# Fitting a minibinder to PSP-I, swap by swap

A tyrosine juts from a strand of major seminal plasma glycoprotein PSP-I, beside a patch of leucines and isoleucine. Our 68-residue minibinder lays two helices across this site. Every structure here, and every gain, loss or tie, is a computational estimate rather than a measurement.

Target sequence: MKLGSAIPWALLFSTATLISTGWGLDYHACGGRLTDDYGTIFTYKGPKTECVWTLQVDPKYKLLVSIPTLNLTCGKEYVEILEGAPGSKSLGKFCEGLSILNRGSSGMTVKYKRDSGHPASPYEIIFLRDSQG

Starting binder: GLKTFTATVTVDGEEKTFTIEFEPGEALEAFADLLEEALKALGKTREERRKIHRFFYEEFHRYLKANQ

A model of the two together, with the target as the first chain:
């Protein structure tokens, strides 16, 4: 890449600043009920070692949860995605990978867990809800 | 009838346009396929993949709001 992407990407994200105001939420807390139709879960930096986010929705909604890239410490941390409420079928436990995408139609649960004493690696988990289905 | 979503991304001076067509009840499935295609084509680094992901989600969310 001959030109650093910072300037072109900054221009795109500069206009996105006007776009992102009031439409998507950034979540930094450890867990919670997420009811917005678009948002991002970022690394929780506090002392809790397990965080659980529930994306419970009206049955007429569909959900998409994705992790663009995941680079956790395998064996020490993972993200798990469930098809439904806590205790539902696991769609997988992930510690690394590219383009991890999961769909749900009756709710989804995202879990992050790390071993005690292991610092949290950076992560970014994006969700989208659509009422047209 | 069929709905259409189009997004154009410029990375390193190269412009690429991605288009999907879908029945209304299949929007998120079609979008997920589009996103995977875009990441494969353009996401060479972890940071590029993160920005592409964020950009496409924001654009698609805007599309969904405009078409509700």
């Amino acid at each position: 890449m001959k030109l650093g992407s910072a300037i072109p990407w900054a221009l795109l994200f500069s206009t996105a600043t006007l776009i992102s105001t009031g439409w998507g939420l950034d979540y930094h807390a450890c867990g919670g009920r997420l009811t917005d139709d678009y948002g991002t879960i970022f690394t929780y930096k506090g002392p809790k070692t397990e965080c659980v986010w529930t994306l419970q929705v009206d049955p007429k909604y569909k959900l998409l949860v994705s992790i663009p890239t995941l680079n956790l410490t395998c064996g020490k941390e993972y993200v798990e995605i469930l098809e439904g409420a806590p205790g539902s079928k696991s769609l997988g436990k992930f510690c690394e990978g590219l383009s991890i995408l999961n769909r749900g139609s009756s709710g989804m649960t995202v879990k992050y867990k790390r071993d005690s004493g292991h610092p949290a690696s950076p992560y970014e988990i994006i969700f989208l809800r659509d009422s047209q289905g | 009838g069929l709905k259409t979503f189009t997004a154009t991304v410029t990375v390193d001076g190269e412009e690429k346009t991605f288009t999907i067509e879908f029945e209304p009840g299949e929007a998120l499935e079609a979008f997920a396929d589009l996103l995977e295609e875009a990441l494969k084509a353009l996401g060479k680094t972890r940071e590029e993949r993160r920005k592409i992901h964020r950009f496409f989600y924001e654009e698609f969310h805007r599309y969904l709001k405009a078409n509700q």

Each trial changes binder residues in the running best, initially this starting design.

## Trial 1: Positions 12, 29, 39 and 64

Swapping Asp12 to Glu, Glu29 to Gln, Leu39 to Phe and Leu64 to Pro is predicted to impair binding severely. No reliable pose emerges. The binder's Leu64 originally rests against target Leu128 and Asp130, and proline may disrupt its helix, though the four swaps cannot be separated.

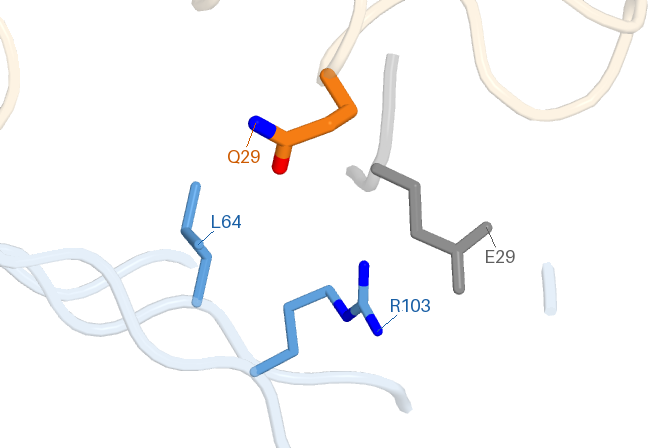
Glu29 to Gln, overlaid on the earlier pose near target Leu64 and Arg103, with the old side chain gray, the new orange and target residues blue. Dashes in these pictures mark polar contacts in a single prediction; some don't hold up in repeat predictions, and the text doesn't count them.

## Trial 2: Position 49

With Arg49 to Asn, the modelled interface improves, giving a new running best. Arginine, on the second helix, lies against target Leu98 and hydrogen-bonds to Ser99. Asparagine only grazes these and Pro68, while binder Leu28 picks up target Leu64. A compact side chain may let the helices seat better.

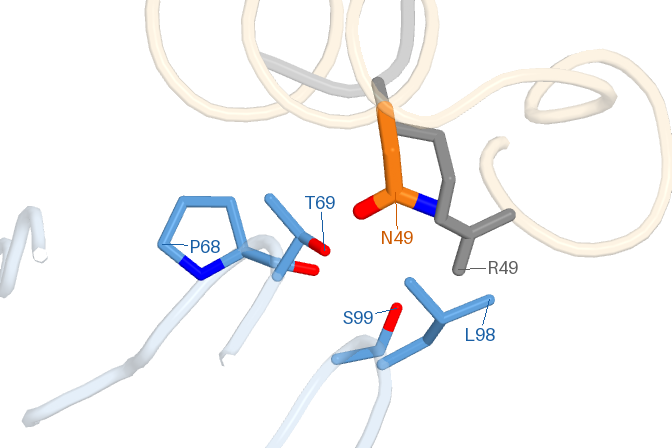
Arg49 to Asn, with target Pro68, Thr69, Leu98 and Ser99.

## Trial 3: Positions 29, 54, 55 and 58

Together, Glu29 to Arg, Arg54 to Lys, Phe55 to Tyr and Glu58 to Ala are expected to hurt badly. The variant has no dependable pose. In the running best, Glu29 pairs with target Arg103 and Arg54 with target Glu124, while Phe55 touches target Trp9 and Phe13, and Glu58 meets Tyr38. Placing arginine opposite Arg103 is one plausible problem.

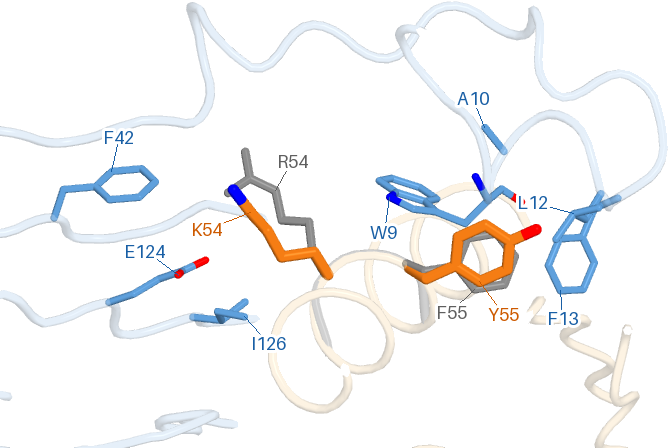
Arg54 to Lys and Phe55 to Tyr, overlaid on the earlier pose near target Trp9, Phe13, Glu124 and Ile126.

## Trial 4: Positions 58 and 63

The pairing of Glu58 to Asp with Tyr63 to Phe is computed to be favorable, and both carry forward. Glutamate simply leans on the target's Tyr38, whereas the shorter aspartate also hydrogen-bonds to it. Neither residue at 63 makes lasting target contact, though this trial alone cannot divide the credit.

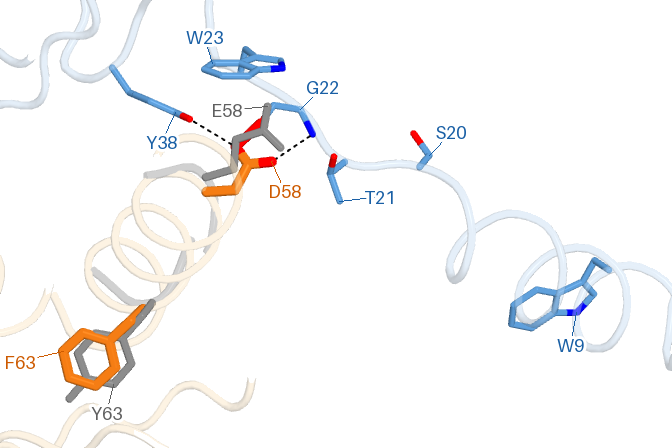
Glu58 to Asp and Tyr63 to Phe, with target Trp23 and Tyr38 among the neighbors.

## Trial 5: Position 39

Leu39 to Val is expected to help and joins the running best. On the first helix, leucine hardly reaches target Ser99, while valine settles against it. Binder Asn49 loses a hydrogen bond to that serine, so the contacts only partly explain the gain.

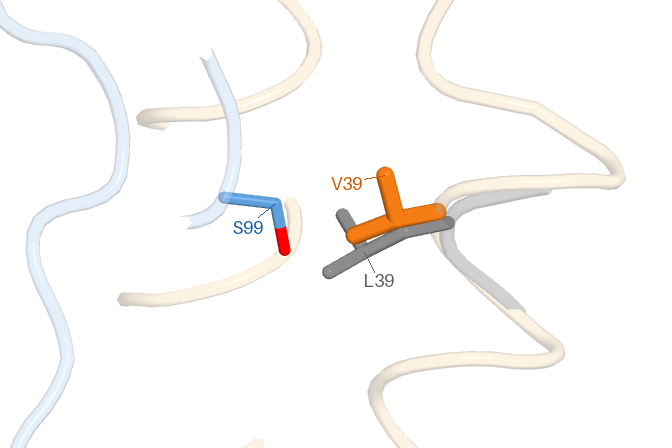
Leu39 to Val beside target Ser99.

## Trial 6: Positions 36, 40, 48 and 57

After Glu36 to Leu, Lys40 to Ala, Glu48 to Gln and Tyr57 to Phe, the modelled interface improves, and all four are kept. Leu36 gives up a salt bridge to target Arg103 but offers target Leu101 a nonpolar partner, which binder Leu35 now touches too. Phe57 loses the hydrogen bond to target Ser66 yet keeps its place among Tyr38, Leu64, Ser66, Ile126 and Leu128.

Positions 40 and 48 have no regular target contact. Elsewhere, binder Asn49 gains hydrogen bonds to target Ser99 and the Pro68 backbone, while Val39 slips off Ser99. Better hydrophobic matching may contribute, but no swap is isolated.

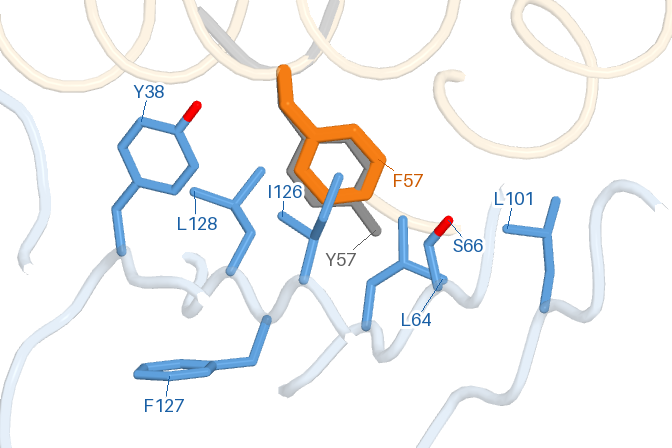
Tyr57 to Phe among target Tyr38, Leu64, Ser66, Ile126 and Leu128.

## Trial 7: Positions 28, 48, 58 and 61

Combining Leu28 to Val, Gln48 to Glu, Asp58 to Glu and His61 to Tyr is predicted to impair binding. The smaller Val28 retains target Lys62 and Leu64 but misses Leu63, Leu128 and Asp130. Glu58 and Tyr61 reach target Trp23, with Tyr61 leaving Leu128, and position 48 stays uninvolved. The binder shifts, and its new contacts apparently do not repay the losses.

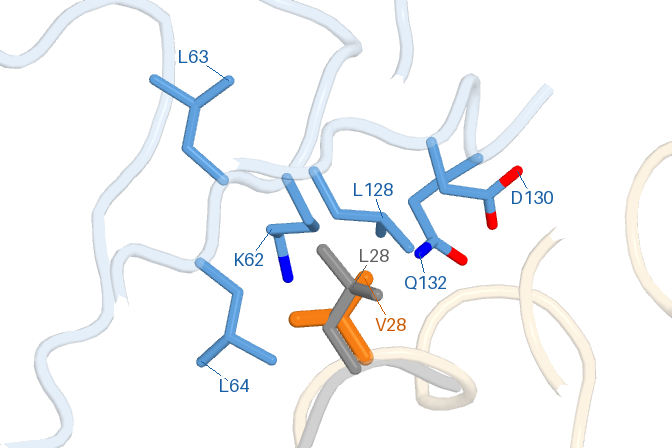
Leu28 to Val near target Lys62, Leu63, Leu64, Leu128 and Asp130, with the old binder overlaid on the new pose.

## Trial 8: Positions 3, 46, 60 and 65

The set Lys3 to Val, Arg46 to Phe, Phe60 to Tyr and Lys65 to Arg is computed to be strongly unfavorable. Phe46 touches target Thr69 but cannot make arginine's hydrogen bond. Tyr60 bonds to target Asp130, and Arg65 pairs with target Asp37 while approaching the like-charged Arg129. Position 3 stays clear. The pose moves, pulling binder Gly25 and Leu28 off target Lys62, which may outweigh the added bonds.

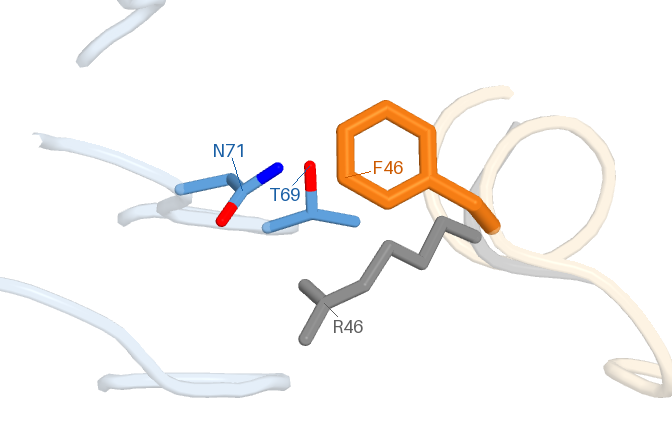
Arg46 to Phe near target Thr69 and Asn71, with the old binder overlaid on the new pose.

## Trial 9: Position 57

Phe57 to Leu is predicted to leave binding about the same, so phenylalanine stays. Leucine no longer reaches target Leu64 or Ser66 but still covers Tyr38, Ile126 and Leu128. Hydrophobic bulk seems to matter more here than an aromatic ring.

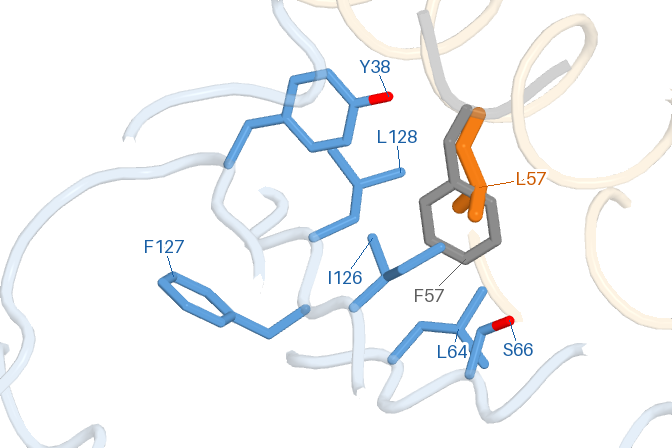
Phe57 to Leu among target Tyr38, Leu64, Ser66, Ile126 and Leu128.

## Trial 10: Positions 36, 50, 57 and 62

With Leu36 to Tyr, Arg50 to Tyr, Phe57 to Met and Arg62 to Trp, the modelled interface deteriorates. Tyr36 keeps target Leu101 and adds Ser99, and Met57 drops target Leu64. Tyr50 reduces a salt bridge with target Glu124 to a hydrogen bond. Position 62 leaves target Trp23 and merely brushes Gly22. The lost charge pair is a suspect, but an unproven one.

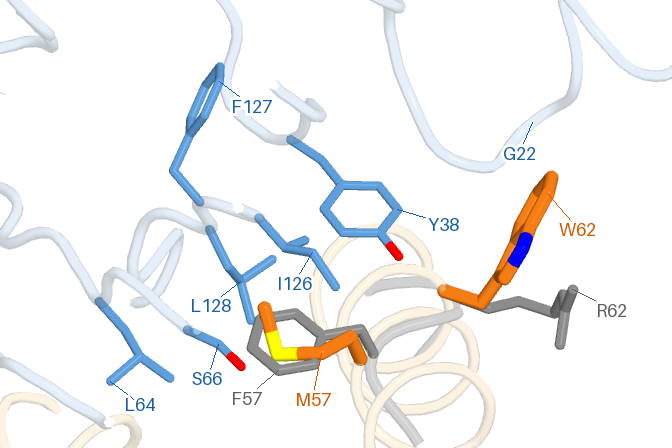
Phe57 to Met and Arg62 to Trp, with target Gly22, Tyr38, Leu64, Ile126 and Leu128.

## Trial 11: Position 49

Asn49 to Arg is expected to hurt. Arginine keeps the hydrogen bond to target Ser99 and regains Leu98, but forfeits the bond to the Pro68 backbone. Binder Arg46 also loses its bond to target Thr69. Together with trial 2, this suggests a short polar residue fits here better than a long one.

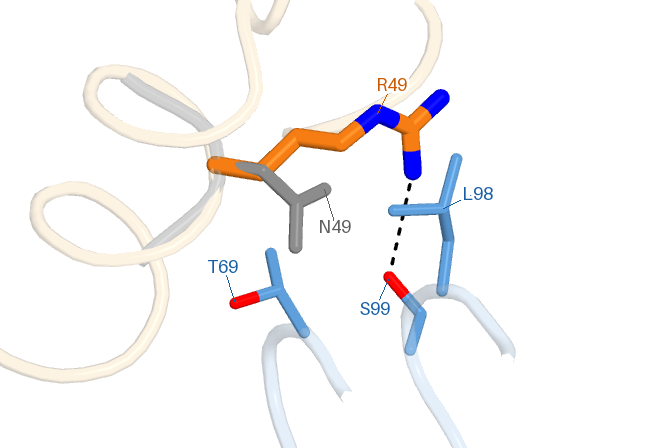
Asn49 to Arg near target Thr69, Leu98 and Ser99, with the old binder overlaid on the new pose.

## Trial 12: Position 58

Asp58 to Pro is computed to be roughly neutral and is not adopted. Proline still sits against target Tyr38 but loses aspartate's hydrogen bonds, while binder Arg46 gains contacts with target Thr69, Asn71 and Gly97. Those bonds therefore look dispensable. The contacts do not explain why this helix tolerates proline.

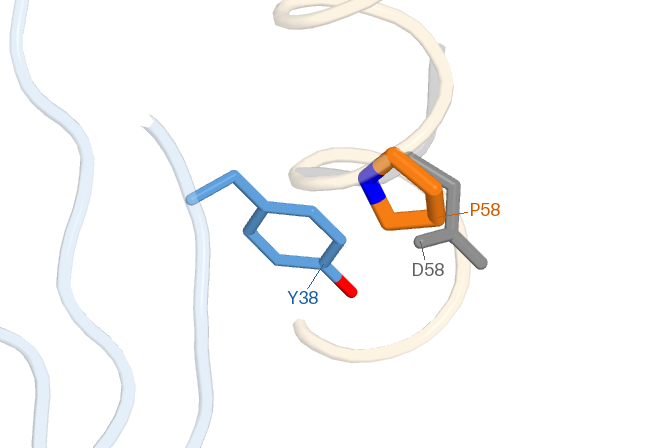
Asp58 to Pro beside target Tyr38.

## Trial 13: Position 63

Phe63 to Tyr is expected to make little difference, and the running best stands. Neither ring engages the target consistently. This points to Asp58 as the likelier source of the gain in trial 4, although the surrounding design has since changed.

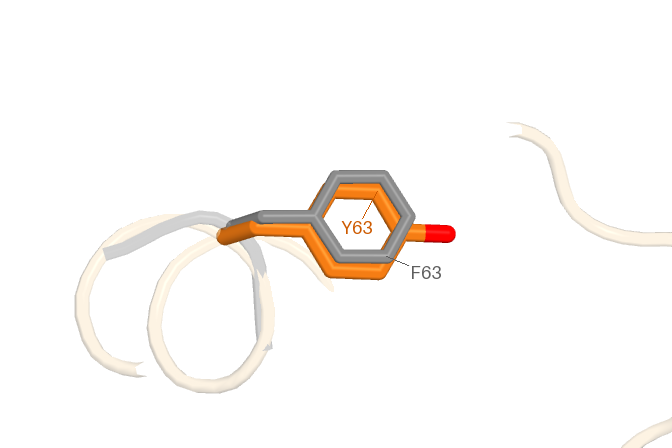
Phe63 to Tyr, with no target residue near enough to draw.

## Trial 14: Position 35

Leu35 to Tyr is predicted to impair binding sharply. Tyrosine still meets target Leu101, but the pose shifts: binder Leu36 loses that leucine, and Gly25 and Asn49 lose hydrogen bonds to target Lys62 and Pro68. The ring is probably too bulky for the space.

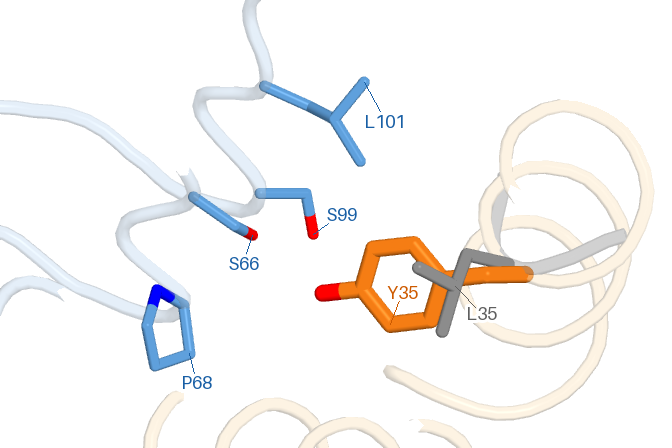
Leu35 to Tyr near target Ser66, Pro68, Ser99 and Leu101, with the old binder overlaid on the new pose.

## Trial 15: Position 31

On swapping Phe31 to Trp, the modelled interface deteriorates greatly. Phenylalanine rests on the target's Leu64, whereas tryptophan finds no stable target partner. Binder Leu28 and His61 also let go of target Leu128, suggesting that the larger ring disturbs the surrounding packing.

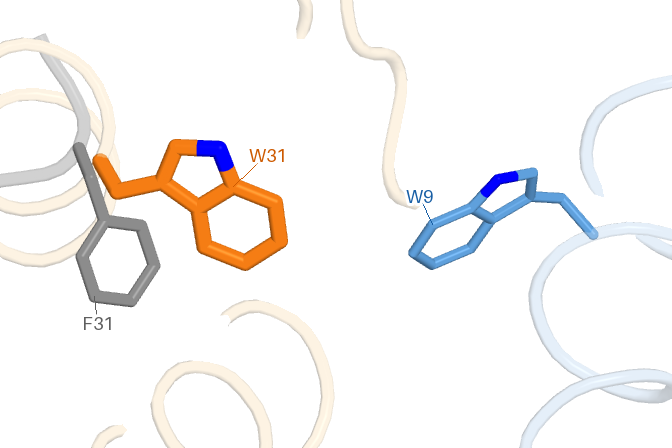
Phe31 to Trp near target Trp9, with the old binder overlaid on the new pose.

## Trial 16: Positions 25 and 35

Gly25 to Ile with Leu35 to Phe is computed to be highly unfavorable. The loop glycine's backbone hydrogen bond to target Lys62 disappears, Phe35 only skims target Ser99 and Leu101, and the binder shifts. Isoleucine may strain the loop, while a ring at 35 echoes trial 14. Either could be responsible.

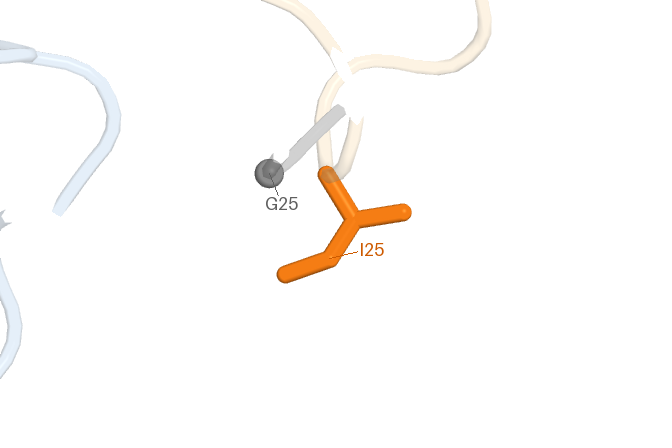
Gly25 to Ile, with no target residue near enough to draw.

## The best design

The overall best comes from trial 6, with a confidently modelled interface and far better predicted binding than the start. It carries Leu36, Val39, Ala40, Gln48, Asn49, Phe57, Asp58 and Phe63.

Final binder: GLKTFTATVTVDGEEKTFTIEFEPGEALEAFADLLLEAVAALGKTREQNRKIHRFFFDEFHRFLKANQ

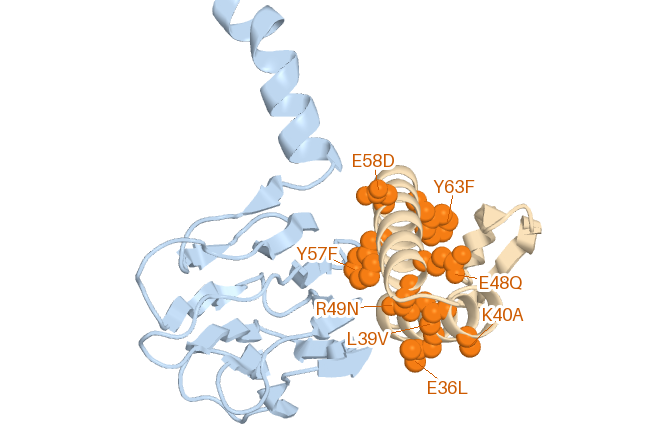
The final complex, with the target pale blue, the binder pale orange and side chains changed from the start as orange spheres.

## What PSP-I wants from a binder

The predictions favor a snug hydrophobic center. Binder Leu28 and Phe31 cover target Leu64, binder Leu35 and Leu36 cover target Leu101, and Phe or Leu at 57 sits among target Tyr38, Ile126 and Leu128.

Around that center, they favor a short polar Asn49 facing target Pro68 and Ser99, and a compact residue at 58 against target Tyr38. The best model also has Arg50 and Arg54 pairing with target Glu124, Arg46 bonding to target Thr69, His53 to Ser66 and Gly25 to Lys62, though none was tested alone.

The clearest things to avoid are tryptophan at 31, tyrosine at 35 and arginine at 49. Proline at 64 and arginine opposite target Arg103 are also suspect, but appear only among other swaps. Across these models, added bulk or extra bonds tend not to pay when they move the helices out of place.